# Side-chain preferences of a minibinder against a Lactobacillaceae UPF0223 protein

The starting design was a 65-residue helical minibinder that laid its first two helices against a UPF0223 protein from Lactobacillaceae. All structures and binding outcomes here are computational predictions, and none was measured.

Target sequence: MANGDSNFNYPMLDGWSTADIIAVSGLYSAVATAYESGIDRLKLLAAYDAFKQVVPSKAEEKQLDREFGGESGYSIYRTIQAAKQSDKKQLKMEG

Starting design: MSEKERIDRREEALLKPLKERFMRGVKAGNRRIMGLALQLVVQLSEYFPGLEGRAFRELQRIRNQ

Predicted starting complex, target first:
Amino acid sequence: MANGDSNFNYPMLDGWSTADIIAVSGLYSAVATAYESGIDRLKLLAAYDAFKQVVPSKAEEKQLDREFGGESGYSIYRTIQAAKQSDKKQLKMEG
Amino acid sequence: MSEKERIDRREEALLKPLKERFMRGVKAGNRRIMGLALQLVVQLSEYFPGLEGRAFRELQRIRNQ
């Protein structure tokens, strides 16, 4: 990749504690794993629950999702919707 | 259990899935996945300094091969 704008920066907001950062980065990693190889569906939903404790606001969640998707190409929203609508053990996102 | 041991266990728990994700990128020959996984380690090392000495150098070396 020769593009100077290809900086991979996971969105992190000011004021988060170390526990908050663990929870948020855990969700980012879980969503990425769902696209890259597949992930246990309940493990993903647990990571989302932990993320929601840090980011309860829908508006903030959408902003982080937009920023995360711009860097990674992965969608938190689509991944969570797919997880909630499935009863399979594994979740694999196409994309 | 000492405070240092608790910190080490927490950092190792953070690293394990990141290393696994990175290595899946290696096995797939997918440098984008490798880069995304490594970038999260880099960003987390700003909050957990032990991560840099623990994992970053090894994963960086593998990516640069």
């Amino acid at each position: 990749m020769a593009n100077g704008d290809s900086n991979f920066n996971y969105p992190m907001l000011d004021g988060w504690s170390t526990a908050d950062i663990i929870a948020v980065s855990g969700l980012y990693s879980a969503v990425a794993t769902a696209y890259e190889s597949g992930i246990d569906r309940l493990k993903l939903l647990a990571a989302y629950d932990a993320f929601k404790q840090v980011v309860p606001s829908k508006a903030e969640e959408k902003q982080l999702d937009r920023e995360f998707g711009g860097e990674s190409g992965y969608s938190i929203y689509r991944t969570i919707q797919a997880a909630k609508q499935s009863d399979k053990k594994q979740l694999k996102m196409e994309g | 259990m000492s405070e240092k041991e608790r910190i080490d266990r927490r950092e190792e728990a953070l690293l394990k899935p990141l290393k696994e994700r990175f290595m899946r990128g290696v096995k797939a020959g997918n440098r984008r996945i490798m880069g995304l996984a490594l970038q999260l380690v880099v960003q987390l090392s700003e909050y957990f300094p032990g991560l840099e000495g623990r994992a970053f150098r090894e994963l960086q070396r593998i990516r640069n091969q």

On binder helix 1, Leu14 and Arg10 rested against target Ile22, while Arg21 formed a salt bridge with target Glu36. Helix 2 set Leu36, Gln39, Leu40 and Gln43 along the target's Phe8–Asn9–Tyr10 loop. Each mutant was made from, and compared with, the best design so far, called the current lead. Residues belong to the binder unless assigned to the target.

## 1. Arg10→Ala/Glu52→Ala/Gln60→Asp

These substitutions were predicted to be neutral and were not kept. Ala10 only grazed target Ile22, while Arg24 gained a salt bridge to target Glu36, perhaps compensating. Positions 52 and 60, on helix 3, had no stable target contact before or after.

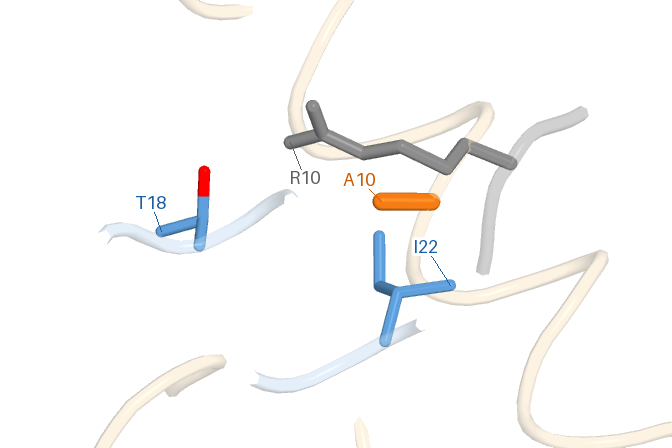
Arg10→Ala beside target Thr18 and Ile22, with the old side chain gray, the new one orange and target residues blue. These views use one predicted model apiece and draw its polar contacts as dashes; a bond that most other predictions lack is treated as absent in the text.

## 2. Arg21→Tyr/Ile33→Tyr

Predicted binding was far weaker, and the mutant could not be placed reliably. Both original residues had met target Glu36, Arg21 through charge and Ile33 through packing. Tyrosine is bulky and uncharged, so it probably suited this acidic site poorly.

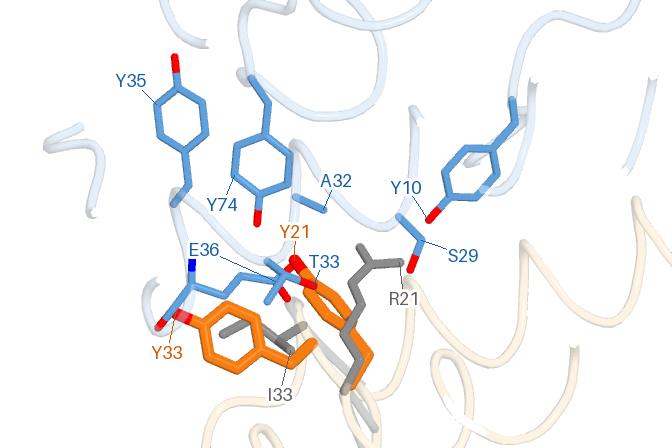
Arg21→Tyr/Ile33→Tyr laid onto the earlier pose, near target Tyr10, Ala32 and Glu36.

## 3. Leu36→Tyr/Gln43→His

This mutant was far inferior by the score, with an uncertain binding mode. Leu36 had nestled against target Phe8 and Tyr74, and Gln43 had hydrogen-bonded to the backbone of target Tyr10. Either new ring may have disturbed that fit.

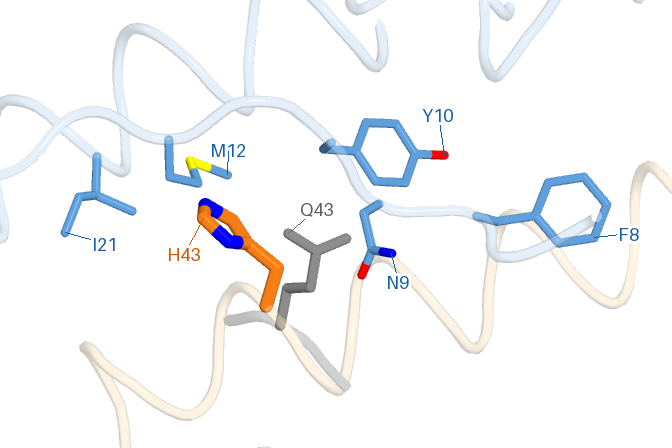
Gln43→His superimposed on the earlier pose, with target Phe8, Asn9 and Tyr10.

## 4. Leu36→Phe/Val42→Arg

Predicted binding was stronger, and this mutant became the current lead. Phe36 kept leucine's contacts and also reached target Ser72. Arg42 brushed target Asn9, whereas valine had lacked a steady partner. Either addition may have outweighed the loss of Arg24's hydrogen bond to target Thr33.

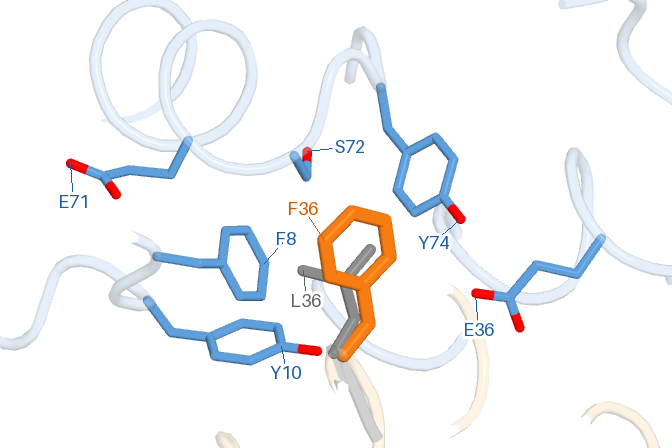
Leu36→Phe among target Phe8, Tyr10, Ser72 and Tyr74.

## 5. Leu44→Phe/Phe48→Met

The pair was predicted to be strongly deleterious, and no dependable complex emerged. Phe48, in the loop after helix 2, had covered target Thr18 and Ile22, while Leu44 had skimmed target Ile21 and Ser25. Moving the aromatic bulk may have sacrificed packing or caused crowding.

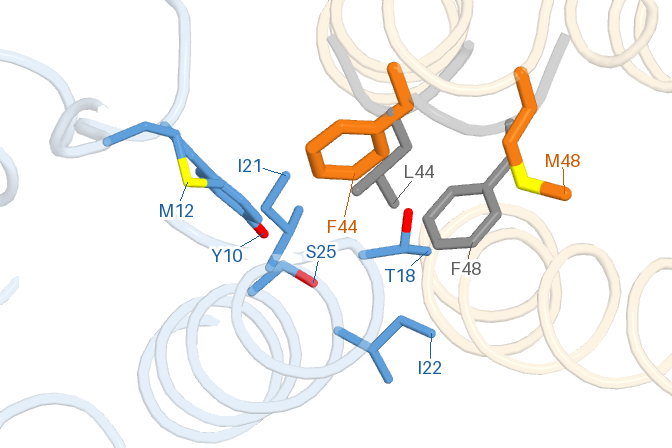
Leu44→Phe/Phe48→Met near target Thr18, Ile21, Ile22 and Ser25.

## 6. Glu11→Ile/Gly35→Phe/Phe36→Leu

This mutant was superior by the score and became the current lead, retaining Arg42. Ile11 packed against target Ile22 and Phe35 against target Asp5 and Phe8, both from previously unengaged positions. The restored Leu36 gave up target Ser72.

Elsewhere, Ile7 and Arg10 reached target Ala19 and Leu14 reached target Ser25, though Arg21 lost its hydrogen bond to target Tyr10. Burying more nonpolar surface probably helped, but no single substitution can be credited.

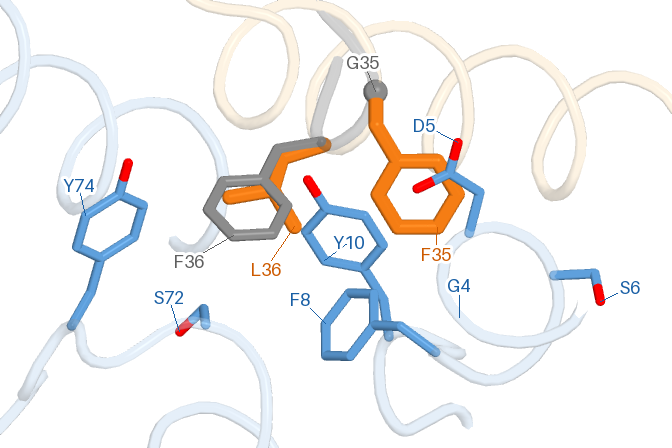
Phe36→Leu/Gly35→Phe beside target Asp5, Phe8 and Tyr74.

## 7. Leu14→Trp/Arg21→His

Predicted binding was much weaker, and the binder's placement was unresolved. Tryptophan may have been too large for Leu14's place against target Ile22 and Ser25. Histidine, short and mostly neutral, was unlikely to preserve the salt bridge to target Glu36.

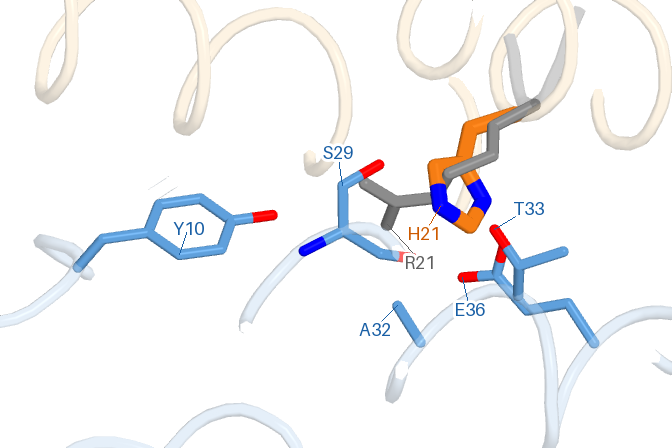
Arg21→His laid onto the earlier pose, near target Tyr10 and Glu36.

## 8. Ile7→Glu/Leu36→His/Leu40→Phe

The combination was far inferior by the score. Glu7 abandoned isoleucine's packing against target Ala19 and Ile22, and Ile11 also left that patch. His36 hydrogen-bonded to target Tyr10 but lost target Tyr74. Phe40 added target Met12 and Tyr28, and Arg21 and Arg24 regained hydrogen bonds, apparently too little to offset the lost packing.

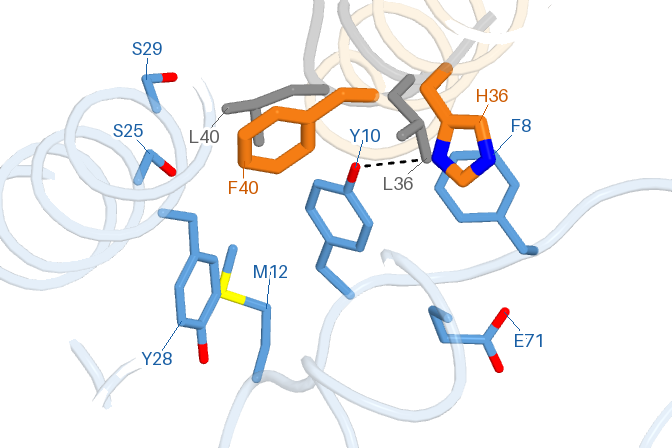
Leu40→Phe/Leu36→His with target Phe8, Tyr10, Met12 and Tyr28.

## 9. Phe35→Arg/Leu36→Asn

Predicted binding was weaker. Arg35 merely grazed target Ser6, where phenylalanine had covered target Asp5 and Phe8. Asn36 kept target Phe8 and its own backbone hydrogen bond but lost target Tyr74. Polar side chains seemed a poor match for this aromatic patch.

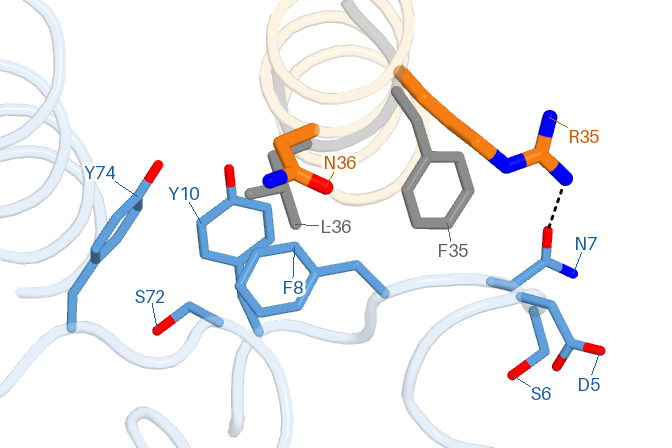
Leu36→Asn/Phe35→Arg near target Asp5, Ser6, Phe8 and Tyr74.

## 10. Ile33→Arg/Gln43→Leu

These substitutions were predicted to be highly deleterious, leaving no trustworthy pose. Leucine could not supply Gln43's side-chain hydrogen bond to the target Tyr10 backbone. Ile33 had lain against target Glu36, but offering a positive charge there did not rescue the pair.

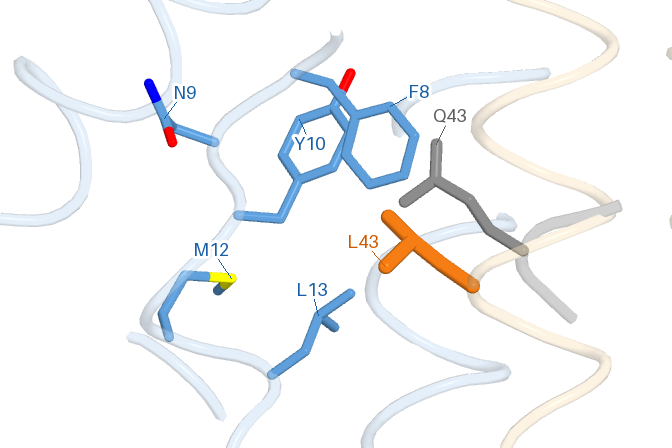
Gln43→Leu beside target Asn9, Tyr10 and Met12.

## 11. Leu40→Pro/Gln43→His

The mutant was far inferior by the score and could not be positioned with confidence. Leu40 had packed against target Tyr10 and Ser25. Proline probably distorted helix 2, and histidine may have missed Gln43's bond to the target backbone.

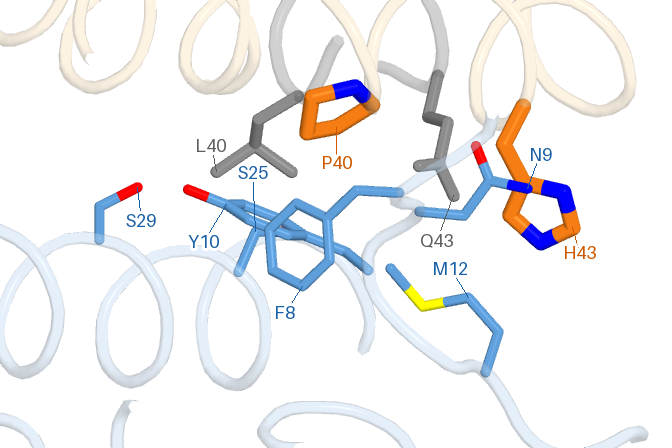
Gln43→His/Leu40→Pro with target Asn9, Tyr10 and Ser25.

## 12. Arg21→Ile/Arg32→Ala

Predicted binding was far weaker, with no reliable arrangement of the complex. Nonpolar side chains could reproduce neither Arg21's salt bridge to target Glu36 nor Arg32's hydrogen bonds to the backbone of target Glu71 and Ser72. Either loss might explain the result.

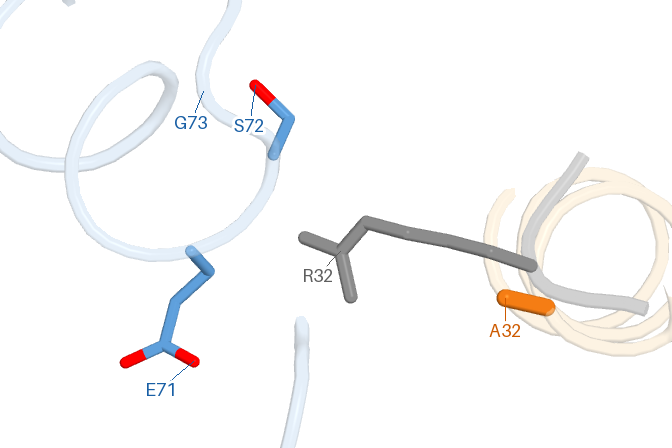
Arg32→Ala overlaid on the earlier pose, near target Glu71, Ser72 and Gly73.

## 13. Arg10→Phe/Phe35→His

This pair was predicted to be strongly deleterious. Phe10 still met target Ile22 but lost the hydrogen bond to the target Ala19 backbone, and Ile7 and Ile11 lost packing too. The more polar His35 only brushed target Ser6 and Phe8, suggesting that both helices had loosened.

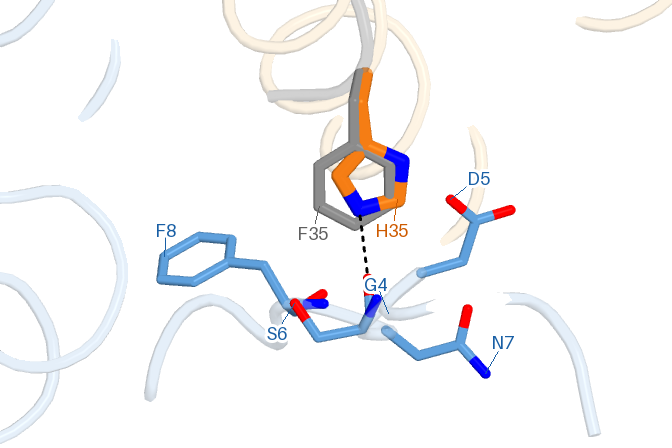
Phe35→His beside target Asp5, Ser6 and Phe8.

## 14. Arg21→Val/Arg32→His

By the score, this mutant was far inferior, and its pose was uncertain. As in mutant 12, it removed the arginines holding target Glu36 and the target Glu71–Ser72 backbone. Valine cannot form a salt bridge, and histidine may have lacked the reach.

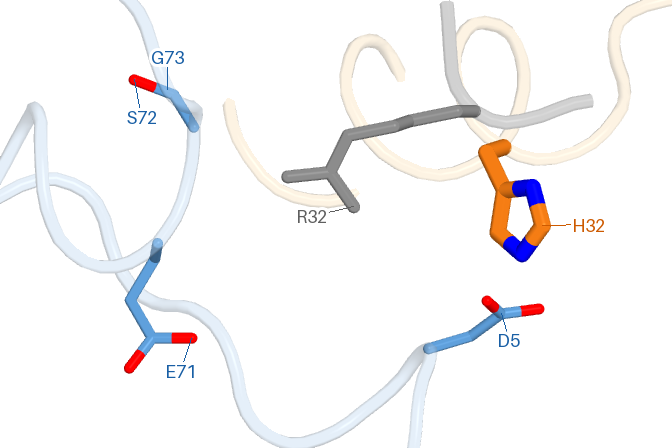
Arg32→His laid onto the earlier pose, with target Glu71 and Ser72.

## 15. Leu18→Phe/Phe35→Met

Predicted binding was much weaker. Phe18 lost leucine's slight contact with target Ser29, and Met35 left target Asp5 and Phe8, only skimming target Ser6. Helix 1 gained some contacts but lost packing at target Ala19 and Ile22. Hydrophobicity without a flat ring may be insufficient at position 35.

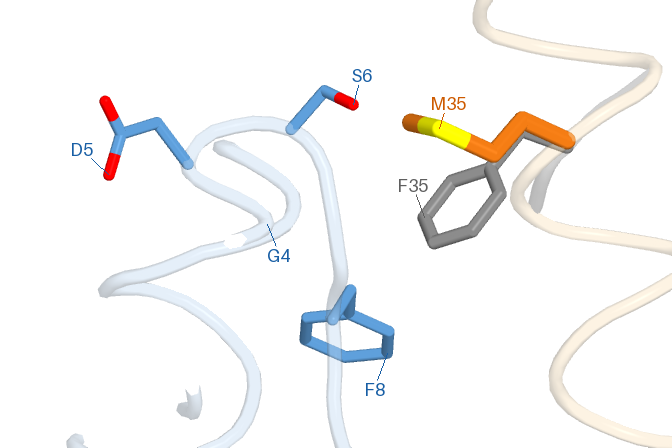
Phe35→Met near target Asp5, Ser6 and Phe8.

## 16. Glu52→Ala/Gln60→Asn

Predicted binding was far stronger, making this the current lead. Neither helix 3 position steadily touched the target before or after, although Leu18 now packed against target Ser29. The contacts did not explain so large a gain. Ala52 had also appeared in neutral mutant 1, with different partners and background.

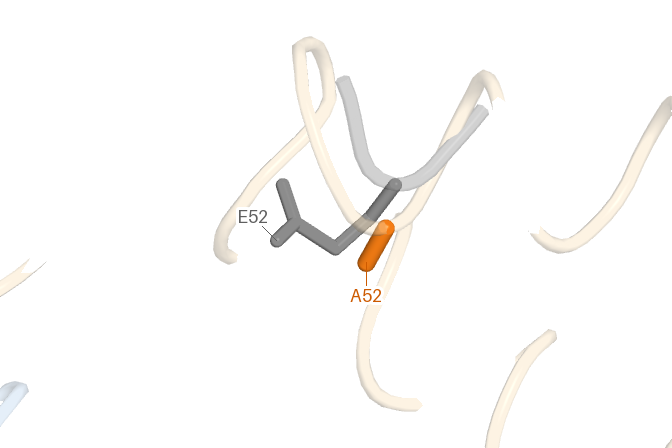
Glu52→Ala, with no target residue close enough to be drawn.

## 17. Arg10→Ile/Gln39→Tyr/Gln43→Ile

The set was predicted to be highly deleterious and gave no convincing pose. Arg10 had leaned on target Ile22, while Gln39 and Gln43 had hydrogen-bonded to the backbone of target Phe8 and Tyr10, respectively. Removing both amides plausibly released that loop.

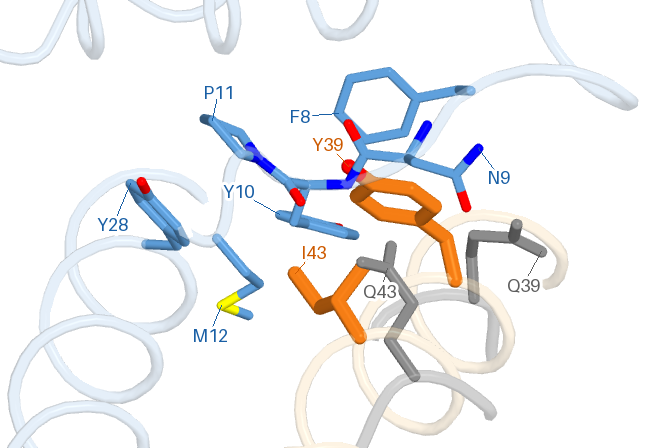
Gln39→Tyr/Gln43→Ile superimposed on the earlier pose, along target Phe8, Asn9 and Tyr10.

## 18. Leu36→Gln/Leu40→Met

This mutant was far inferior by the score, and its interface could not be modelled reliably. Together, the leucines had packed against target Phe8, Tyr10 and Tyr74. Polar glutamine or flexible methionine may have fitted those rings less well.

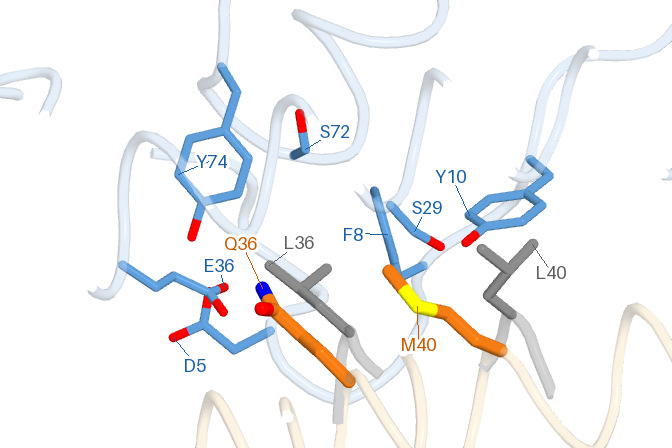
Leu36→Gln/Leu40→Met among target Phe8, Tyr10 and Tyr74.

## 19. Arg10→Lys/Leu36→Arg/Gln39→Met

Predicted binding was far weaker. Lys10 preserved packing against target Ile22, but Met39 lost the hydrogen bond to the target Phe8 backbone. Arg36 left target Tyr10, Ser72 and Tyr74 and bonded to the target Glu71 backbone, which Arg32 released. Leu18 and Ile33 also lost packing, suggesting a shifted interface.

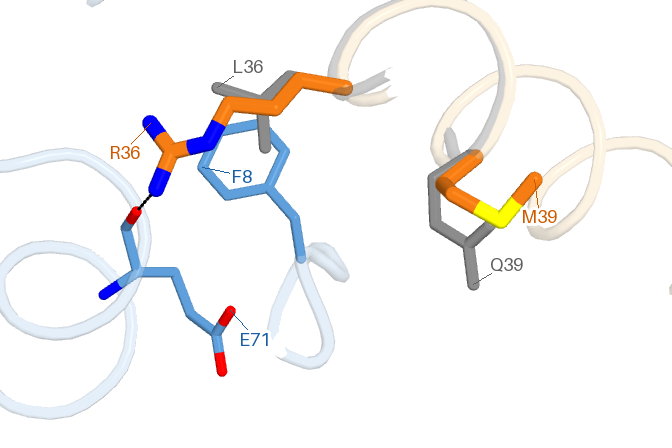
Leu36→Arg/Gln39→Met near target Phe8 and Glu71, with the old binder laid onto the new pose.

## The resulting design

Mutant 16 was best overall and far superior to the start by the score, with a confidently predicted interface. It carried Glu11→Ile/Gly35→Phe/Val42→Arg/Glu52→Ala/Gln60→Asn, and its Arg42 hydrogen-bonded to target Asn9.

Final sequence: MSEKERIDRRIEALLKPLKERFMRGVKAGNRRIMFLALQLVRQLSEYFPGLAGRAFRELNRIRNQ

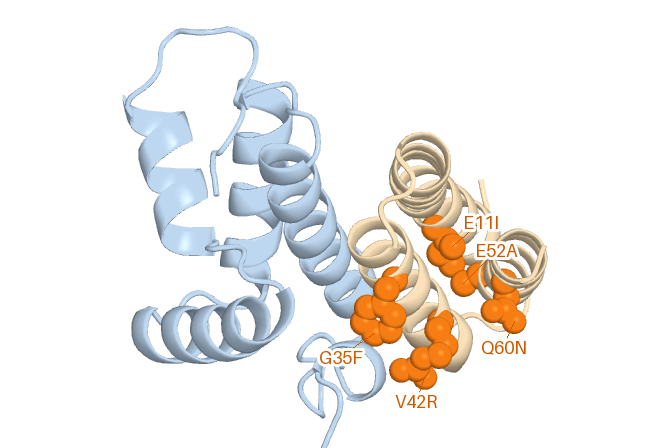
The whole final complex, with the target pale blue, the binder pale orange and side chains differing from the start as orange spheres.

## What the predictions favor

Substitutions always came in groups, so preferences at single positions are inferences. Around target Phe8, Tyr10 and Tyr74, the predictions favored nonpolar packing from Phe35, leucine or phenylalanine at 36, and Leu40. Around target Ile22, they favored Ile11, Leu14 and Phe48. The preferred polar anchors were Arg21 for target Glu36, Arg32 for the target Glu71–Ser72 backbone, and Gln39 and Gln43 for the backbone of target Phe8 and Tyr10. Away from the interface, Ala52 with Asn60 was favored for unclear reasons.

The predictions argued against replacing those anchors, putting polar side chains at 35 or 36, adding bulk at 14 or 44, or placing proline within helix 2.